# An antibody Fv against a bacteriocin

A phenylalanine, one residue from the end of the target sequence, lay among three antibody side chains in the starting model. Around it were a tryptophan, a proline and several charged residues. The target was a bacteriocin from Alphaproteobacteria, possibly a single domain of it.

Target sequence: MDHTDLPEDLAQALEETGAQAGWDGYSDELRADALAWIDAARTTTARSKRVDDVARFAGKGLPPTPFQ

Starting Fv: VH: QVQLVQSGAEVKKPGSSVKVSCKASGGTFEDYTYSWVRQAPGQGLEYLGWIFPEVGITKYNEKFKGRVTITADKSTSTAYMELSSLRSEDTAVYYCARLDYDYDTERYKEYWGQGTMVTVSS VL: DVVMTQSPLSLPVTLGQPASISCRSSQSLLLGNGVNFLYWFQQRPGQSPRRLIYKASNRDSGVPDRFSGSGSGTDFTLKISRVEAEDVGVYYCMQKIQLPYTFGQGTKLEIK

Modelled complex:
């Protein structure tokens, strides 16, 4: 996935948590699945939680919660 | 209160198909991952695959690719597993399971359906 | 496929005494920053499986603290500190490091 297509909130969360390398290590399919999950959030609160989930688990070298 | 209620037992002939349902209550149905696992009589557990209904993402055990289809219906809060080209070795109890994550406690909880016996005999 | 091997396969235990079940994987289950993708399940007679332990050492919500998991890499252990009558059943380990996810053969725990 191209870095320039990353949503601003996810890009910021990855940088703040030091998770960029973990995100970059995901397969293209997993990154697409994670972005689809974030985009499907119906509220800003739900979206923020999903962004935080992705950043947390990417930092651990793990998929986001739904894909574990 | 979370509950996964599965459809009733089925007796099938070789070569036919079976579709097992798993109706979920508690929480928002499509927000969770639903897994399917089977257990042949007197045997251990075998993983079939999972679905994340909100986005429609599925993953399958390669052994069953081409014969197993996992789907979900958000309007009825029901996950489905369909197995085609049935053989006698497909005789098993089929289970669905759901994984919950509580962000406040950072704890997981996995819930299981009661199981559905599928018997394949001539 | 990752092969999961349990021992013992049959475990008679005196009520109130400890029990220990071993699980060995054919490949390391250690991934990420020290996370092991090893899970333990209990199946009581006539019941659905129930997850006890996730990621080697964490109890699922509602699981009594007499159950504990330990180990890393390829060697893992489930311990029951004091066996109770309701602990009778078959225990399975499972790996989720790669598809297909695979289970051990099971360990049947009985009260002698």
């Amino acid at each position: 996935m191209d870095h320039t297509d990353l949503p601003e909130d996810l890009a910021q969360a990855l940088e703040e948590t030091g998770a960029q390398a973990g995100w970059d290590g995901y397969s293209d399919e997993l990154r697409a699945d994670a972005l689809a999950w974030i985009d499907a959030a119906r509220t800003t609160t739900a979206r923020s939680k999903r962004v935080d989930d992705v950043a947390r688990f990417a930092g651990k070298g793990l998929p986001p919660t739904p894909f574990q | 209160q979370v509950q996964l209620v599965q459809s009733g037992a089925e007796v099938k002939k070789p070569g036919s198909s079976v579709k097992v349902s798993c109706k979920a209550s508690g929480g928002t149905f499509e927000d969770y991952t639903y897994s399917w696992v089977r257990q042949a009589p007197g045997q251990g557990l075998e993983y079939l695959g999972w679905i994340f209904p909100e986005v429609g993402i599925t993953k399958y055990n390669e052994k069953f690719k081409g014969r197993v289809t996992i789907t979900a219906d958000k309007s009825t809060s029901t996950a489905y597993m369909e197995l085609s080209s049935l053989r006698s070795e497909d005789t098993a109890v089929y289970y669905c399971a759901r994984l919950d994550y509580d962000y406040d406690t950072e704890r997981y909880k996995e819930y299981w359906g009661q199981g559905t016996m599928v018997t394949v005999s001539s | 496929d990752v092969v999961m091997t349990q021992s013992p396969l049959s475990l008679p235990v005196t009520l109130g005494q400890p029990a220990s079940i071993s699980c060995r994987s054919s490949q390391s289950l250690l991934l990420g920053n020290g996370v092991n993708f090893l899970y333990w399940f209990q199946q009581r007679p006539g019941q659905s499986p129930r997850r006890l332990i996730y990621k080697a050492s964490n109890r699922d919500s509602g699981v009594p603290d007499r159950f504990s998991g330990s180990g890393s890499g390829t060697d893992f252990t489930l311990k029951i500190s004091r066996v109770e009558a309701e602990d009778v059943g078959v225990y399975y380990c499972m790996q989720k490091i790669q598809l297909p996810y695979t289970f051990g053969q099971g360990t049947k725990l009985e009260i002698k």

All structures and binding outcomes here were computed predictions, not measurements. Numbering runs sequentially along each chain, and antibody residues are marked VH or VL.

At the start, VH W50, F52 and I57 surrounded that phenylalanine, target F67. VH E54, K59 and E106 formed salt bridges, while VL reached target L62 and Q68. Each step was compared with the baseline, the best design up to that point.

## CDR-L1 and target K60

In step 1, VL N33D greatly raised predicted binding and became the baseline. Asparagine had only grazed target K60, whereas aspartate packed against it and made a backbone-to-backbone hydrogen bond. The pose shifted too: VH E30 and E54 paired with target R42, and VL L31 met target L62, although VH T33 and Y103 lost hydrogen bonds. The gain may therefore have reflected the whole rearrangement.

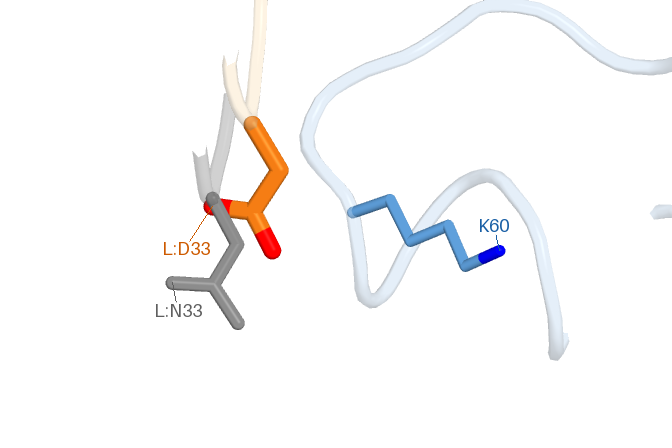
VL N33D beside target K60, with the old side chain gray, the new one orange and the target blue. Throughout, dashed lines are the polar contacts of just the one model drawn; a bond that most other predictions lack is treated as absent in the text.

## The heavy-chain loops and the charged helices

In step 2, the predicted change in binding for VH I57R with VH Y108S was a large decrease. Arginine formed salt bridges with target E29 and D33 but gave up isoleucine's packing on F67, and VH K59 lost its bridge to target D33. Serine dropped tyrosine's faint contacts with target T65 and Q68. Either replacement could have been responsible.

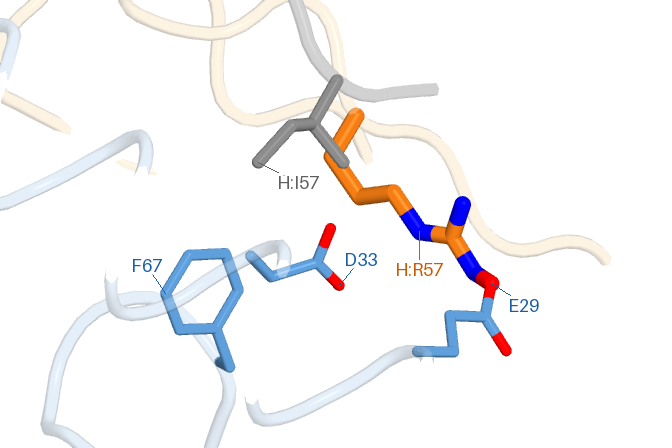
VH I57R with target E29, D33 and F67.

Step 3 set VH I57H with VH Y101L against the baseline, and its computed binding was far worse. Histidine hydrogen-bonded to target D33 but left F67, while leucine kept tyrosine's contact with target T65. Trading nonpolar packing for a polar contact may have hurt, though neither replacement was tested alone.

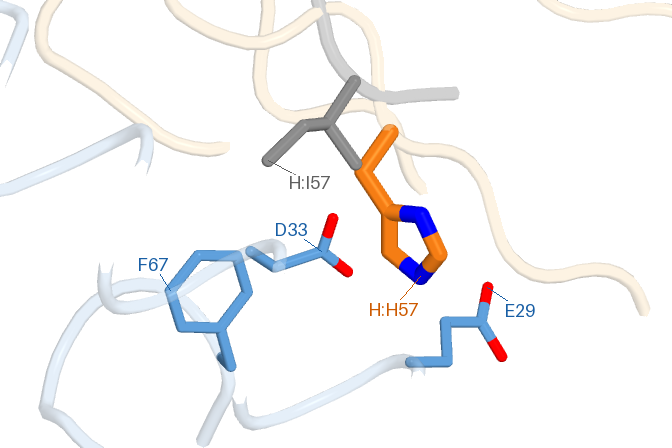
VH I57H with target E29, D33 and F67.

With VH E106Q introduced in step 4, the modelled verdict was impaired binding. Glutamate had formed a salt bridge with target R56, which the similarly sized but neutral glutamine only brushed. The charge probably helped in this particular setting.

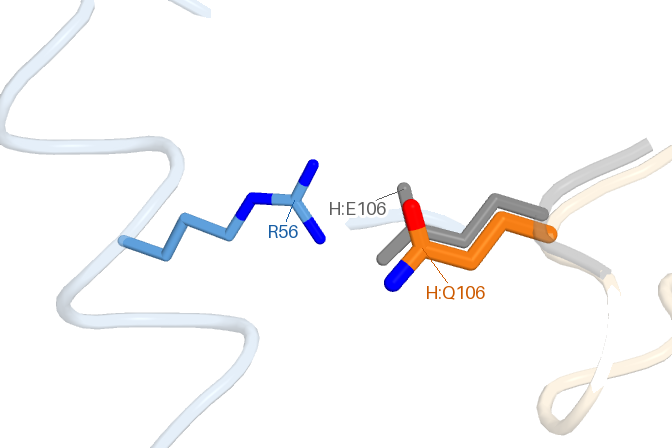
VH E106Q beside target R56.

## CDR-L1 and target L62

In step 5, the VL L31T variant's predicted grip was looser than before. Leucine had rested on target L62, and the shorter, more polar threonine apparently could not reach it. Despite some new contacts elsewhere, the bridges to target R42 and the backbone bond to target K60 also disappeared.

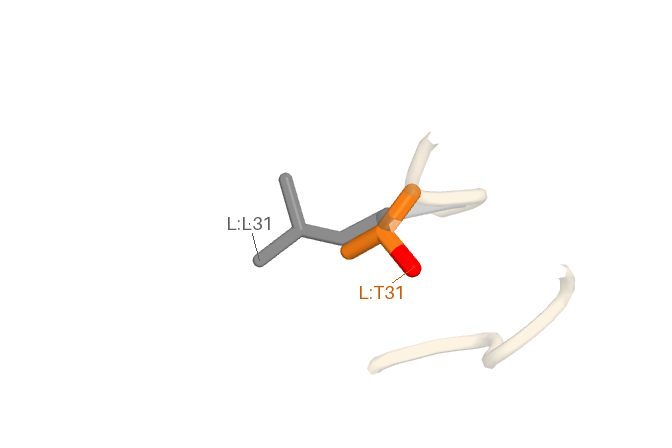
VL L31T, with the old binder laid onto the new pose and no target residue near enough to draw.

VL F37M, in step 6, strongly disfavored binding in the model. The phenylalanine ring had lain against both target L62 and Q68, whereas methionine merely skimmed L62. The backbone bond to target K60 went as well. A flexible chain seemed a poor substitute for a broad, flat ring.

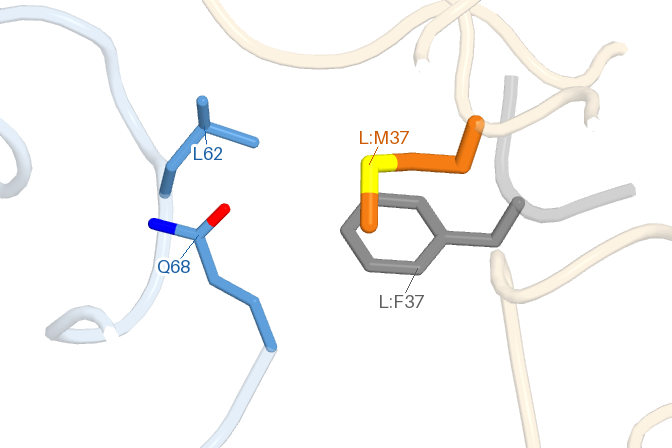
VL F37M with target L62 and Q68.

## Around target W37, P66 and F67

In step 7, VH F52W with VH E54L lowered predicted binding. Tryptophan touched the same target residues as phenylalanine: W37, P66 and F67. Leucine stayed on target A40 but could not make glutamate's salt bridges to R42 and R50. Added nonpolar bulk may have fitted poorly, but the two effects could not be separated.

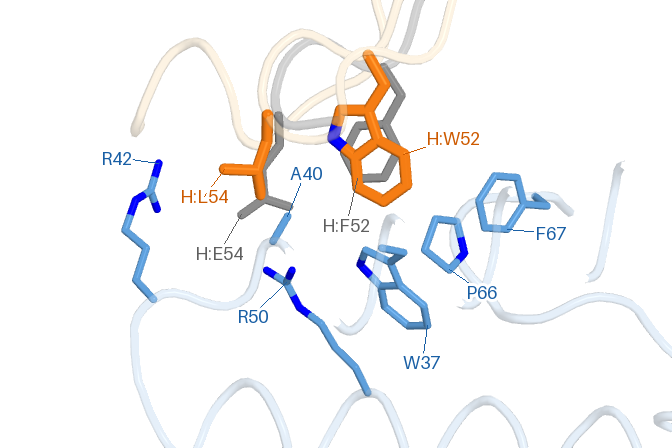
VH F52W and E54L with target W37, A40, R42, R50, P66 and F67.

In step 8, the computed change in binding for VH F52L with VH E54A was an increase, and both entered the baseline. Leucine preserved the packing on target W37, P66 and F67. Alanine gave up glutamate's bridges, but VH D31 took over target R50, VH T33 regained its bond to target P66, and VH Y101 reached target F57. Together, the smaller side chains may have let their neighbors settle closer.

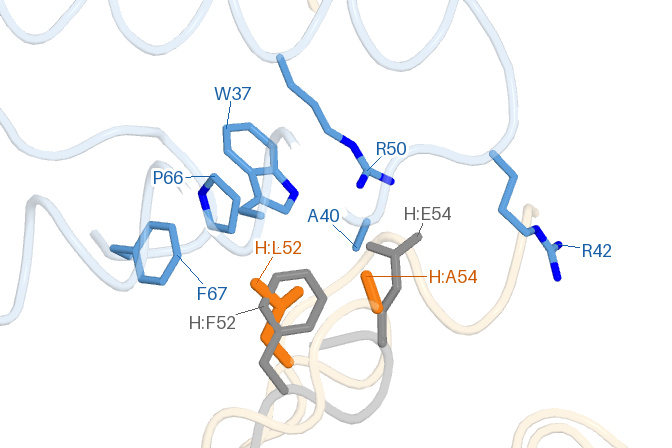
VH F52L and E54A with target W37, A40, R42, R50, P66 and F67.

Step 9 compared VH T33P with this baseline, and predicted binding was about equivalent. Threonine's hydrogen bond to the backbone of target P66 gave way to proline packing on the same residue. One contact plausibly offset the other, and threonine stayed.

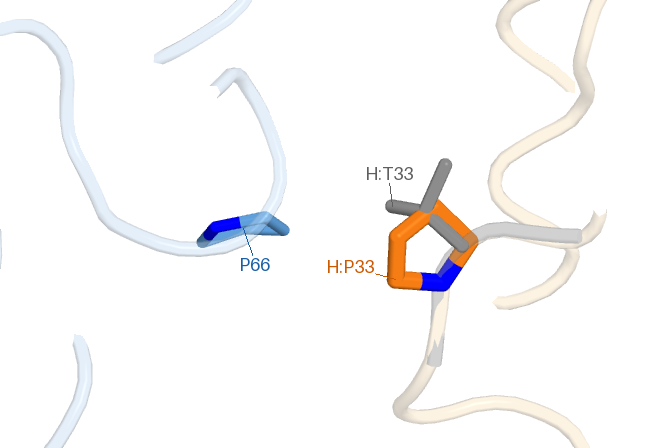
VH T33P beside target P66.

With VH W50F in step 10, the verdict for modelled binding was essentially no change. Tryptophan had touched target F67, and the smaller ring held no lasting contact, suggesting that this packing contributed little. The baseline kept tryptophan.

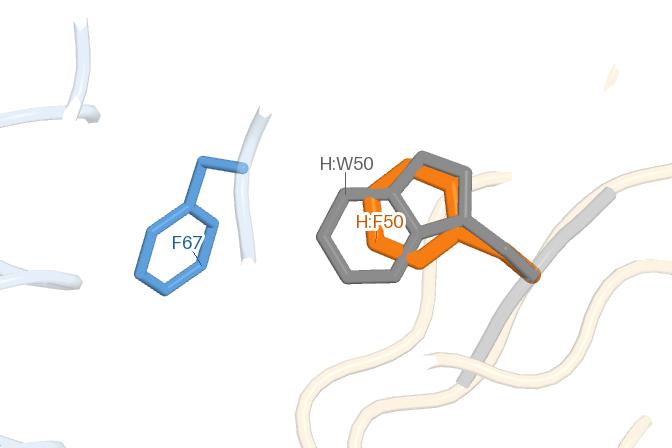
VH W50F near target F67.

In step 11, the variant carrying VH I57D and VL F37S had a far looser predicted grip. Aspartate abandoned target F67 and placed a negative charge beside target D33. Serine lost the ring's contacts with target L62 and Q68. Both repulsion and lost packing were plausible causes, in unknown proportions.

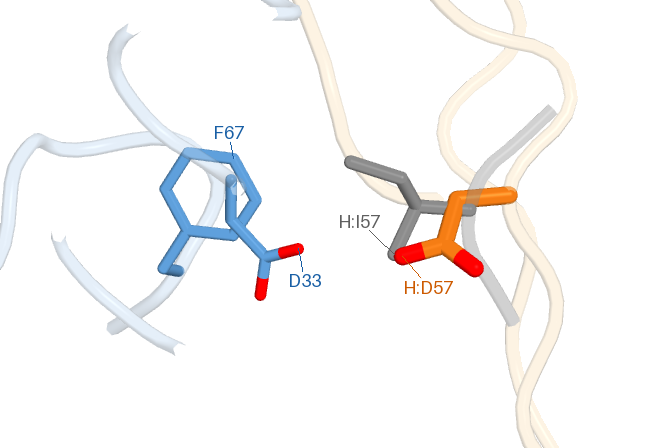
VH I57D with target D33 and F67.

## The target's tail and the surface near A40

In step 12, VH L99Y with VH Y108Q had a roughly neutral influence on predicted binding, and neither was kept. The new tyrosine hydrogen-bonded to the backbone of target T65, which leucine had hardly reached. Glutamine lost the old tyrosine's hydrogen bond and packing with target Q68, so gain and loss may have cancelled.

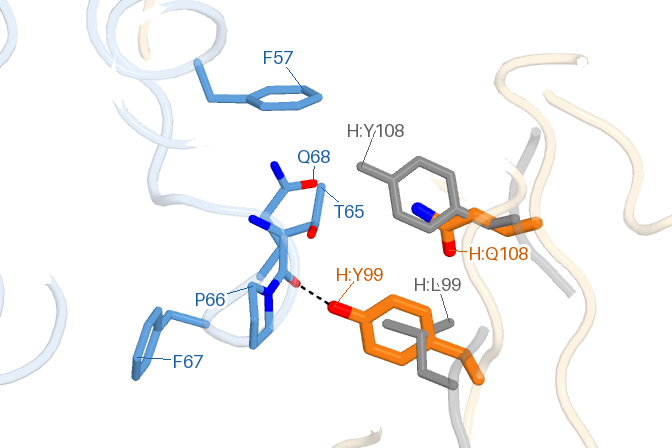
VH L99Y and Y108Q with target F57, T65, P66, F67 and Q68.

In step 13, VH A54W sharply lowered predicted binding. Where alanine had made little contact, tryptophan packed against target A40 and R42 and hydrogen-bonded to the A40 backbone. However, VH L52 came off target F67, and VL L31 off target P63. The large ring probably made its own contacts at the expense of the wider fit.

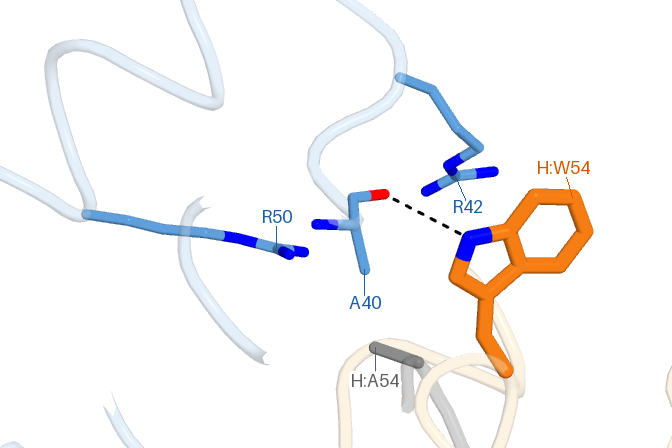
VH A54W with target A40, R42 and R50.

In step 14, the modelled change in binding for VH Y108W was an increase, making it the baseline. Tyrosine's hydrogen bond to target Q68 was lost, but tryptophan lay across both T65 and Q68. Broader packing seemed to be worth more here than the hydroxyl.

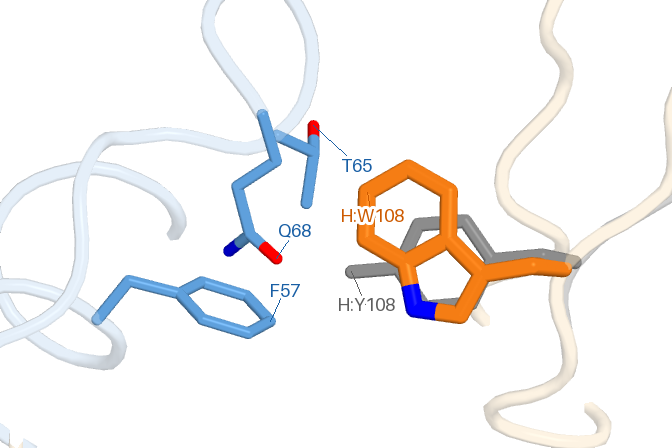
VH Y108W with target F57, T65 and Q68.

## CDR-H2 and CDR-H3 on the target's aromatic residues

Step 15 weighed VH W50L against the baseline, and computed binding was about the same, so tryptophan remained. Leucine fell short of target F67, and VH L52 slipped off target W37. As with phenylalanine at VH 50, losing the F67 contact appeared tolerable.

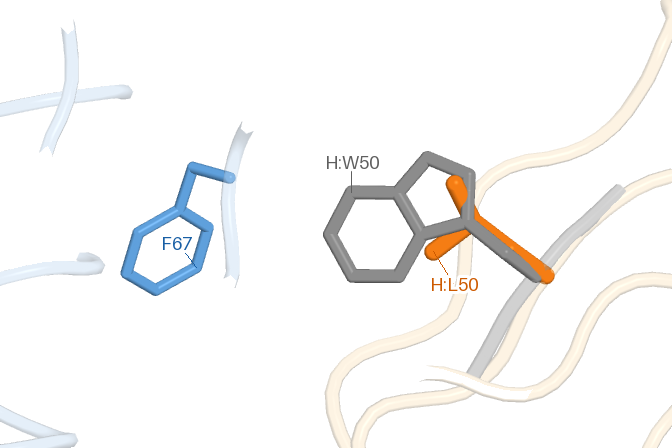
VH W50L near target F67.

With VH V55A and VH E106G in step 16, the predicted verdict was little change in binding, and the baseline stood. Alanine kept valine's contact with target W37 but not A36, and glycine lost the salt bridge and packing with target R56. A new backbone bond between VL G32 and target G61 may have compensated, but the contacts did not fully explain the contrast with VH E106Q.

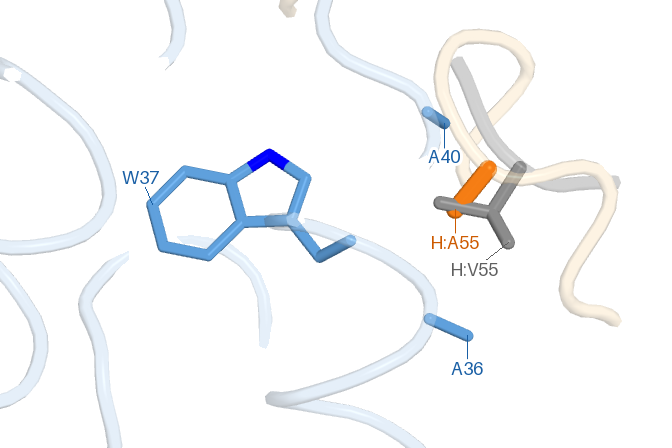
VH V55A with target A36, W37 and A40.

In step 17, the VH Y101H variant's expected grip was looser than the baseline's. Tyrosine had covered target F57 and T65, while histidine reached only T65. VH L52 also left target W37, and VH Y103 lost a hydrogen bond to target T65. The larger ring probably spanned this patch better.

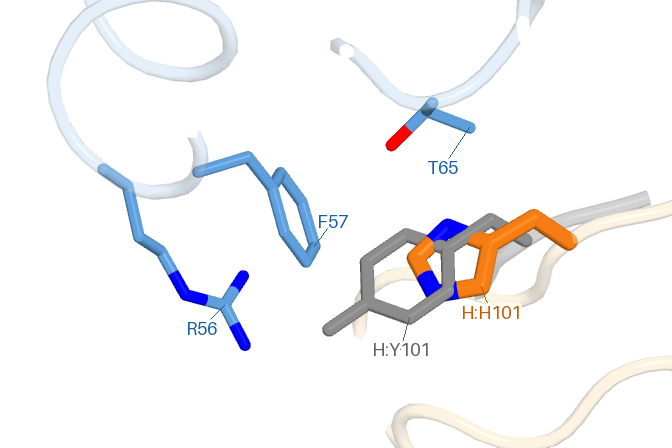
VH Y101H with target R56, F57 and T65.

## The whole interface

The best design came from step 14 and carried VL N33D with VH F52L, E54A and Y108W. Its predicted binding was far better than the start's, and its interface was modelled with confidence.

Final Fv: VH: QVQLVQSGAEVKKPGSSVKVSCKASGGTFEDYTYSWVRQAPGQGLEYLGWILPAVGITKYNEKFKGRVTITADKSTSTAYMELSSLRSEDTAVYYCARLDYDYDTERWKEYWGQGTMVTVSS VL: DVVMTQSPLSLPVTLGQPASISCRSSQSLLLGDGVNFLYWFQQRPGQSPRRLIYKASNRDSGVPDRFSGSGSGTDFTLKISRVEAEDVGVYYCMQKIQLPYTFGQGTKLEIK

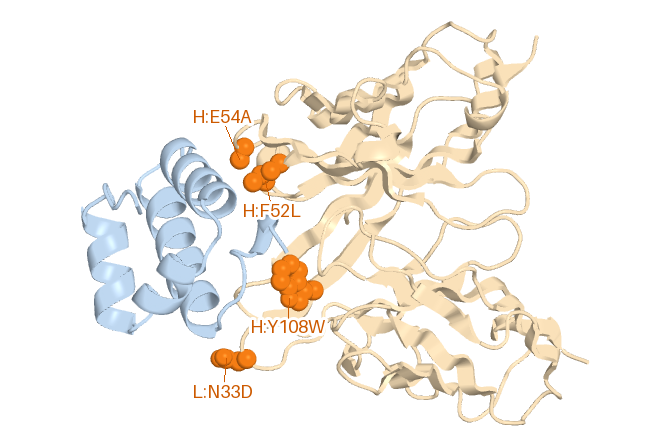
The final complex, with the target pale blue, the binder pale orange and the side chains that differ from the start as orange spheres.

The predictions favored nonpolar and aromatic cover along the target's final stretch, from F57 to Q68. That meant leucine at VL 31 and phenylalanine at VL 37 on target L62, with tyrosine at VH 101 and tryptophan at VH 108 around target T65. They also favored aspartate at VL 33 beside target K60. Leucine at VH 52 with alanine at VH 54 worked as a pair, and isoleucine seemed preferable at VH 57, though it was only ever replaced alongside another residue.

Around this packing, VH E30, D31 and E106 met target arginines, and VH K59 met target E29 and D33. VH 33 and VH 50 tolerated the replacements tried. The predictions argued against bulk at VH 54, against shrinking VL 31, VL 37 or VH 101, against glutamine at VH 106 and, less certainly, against polar or charged side chains at VH 57.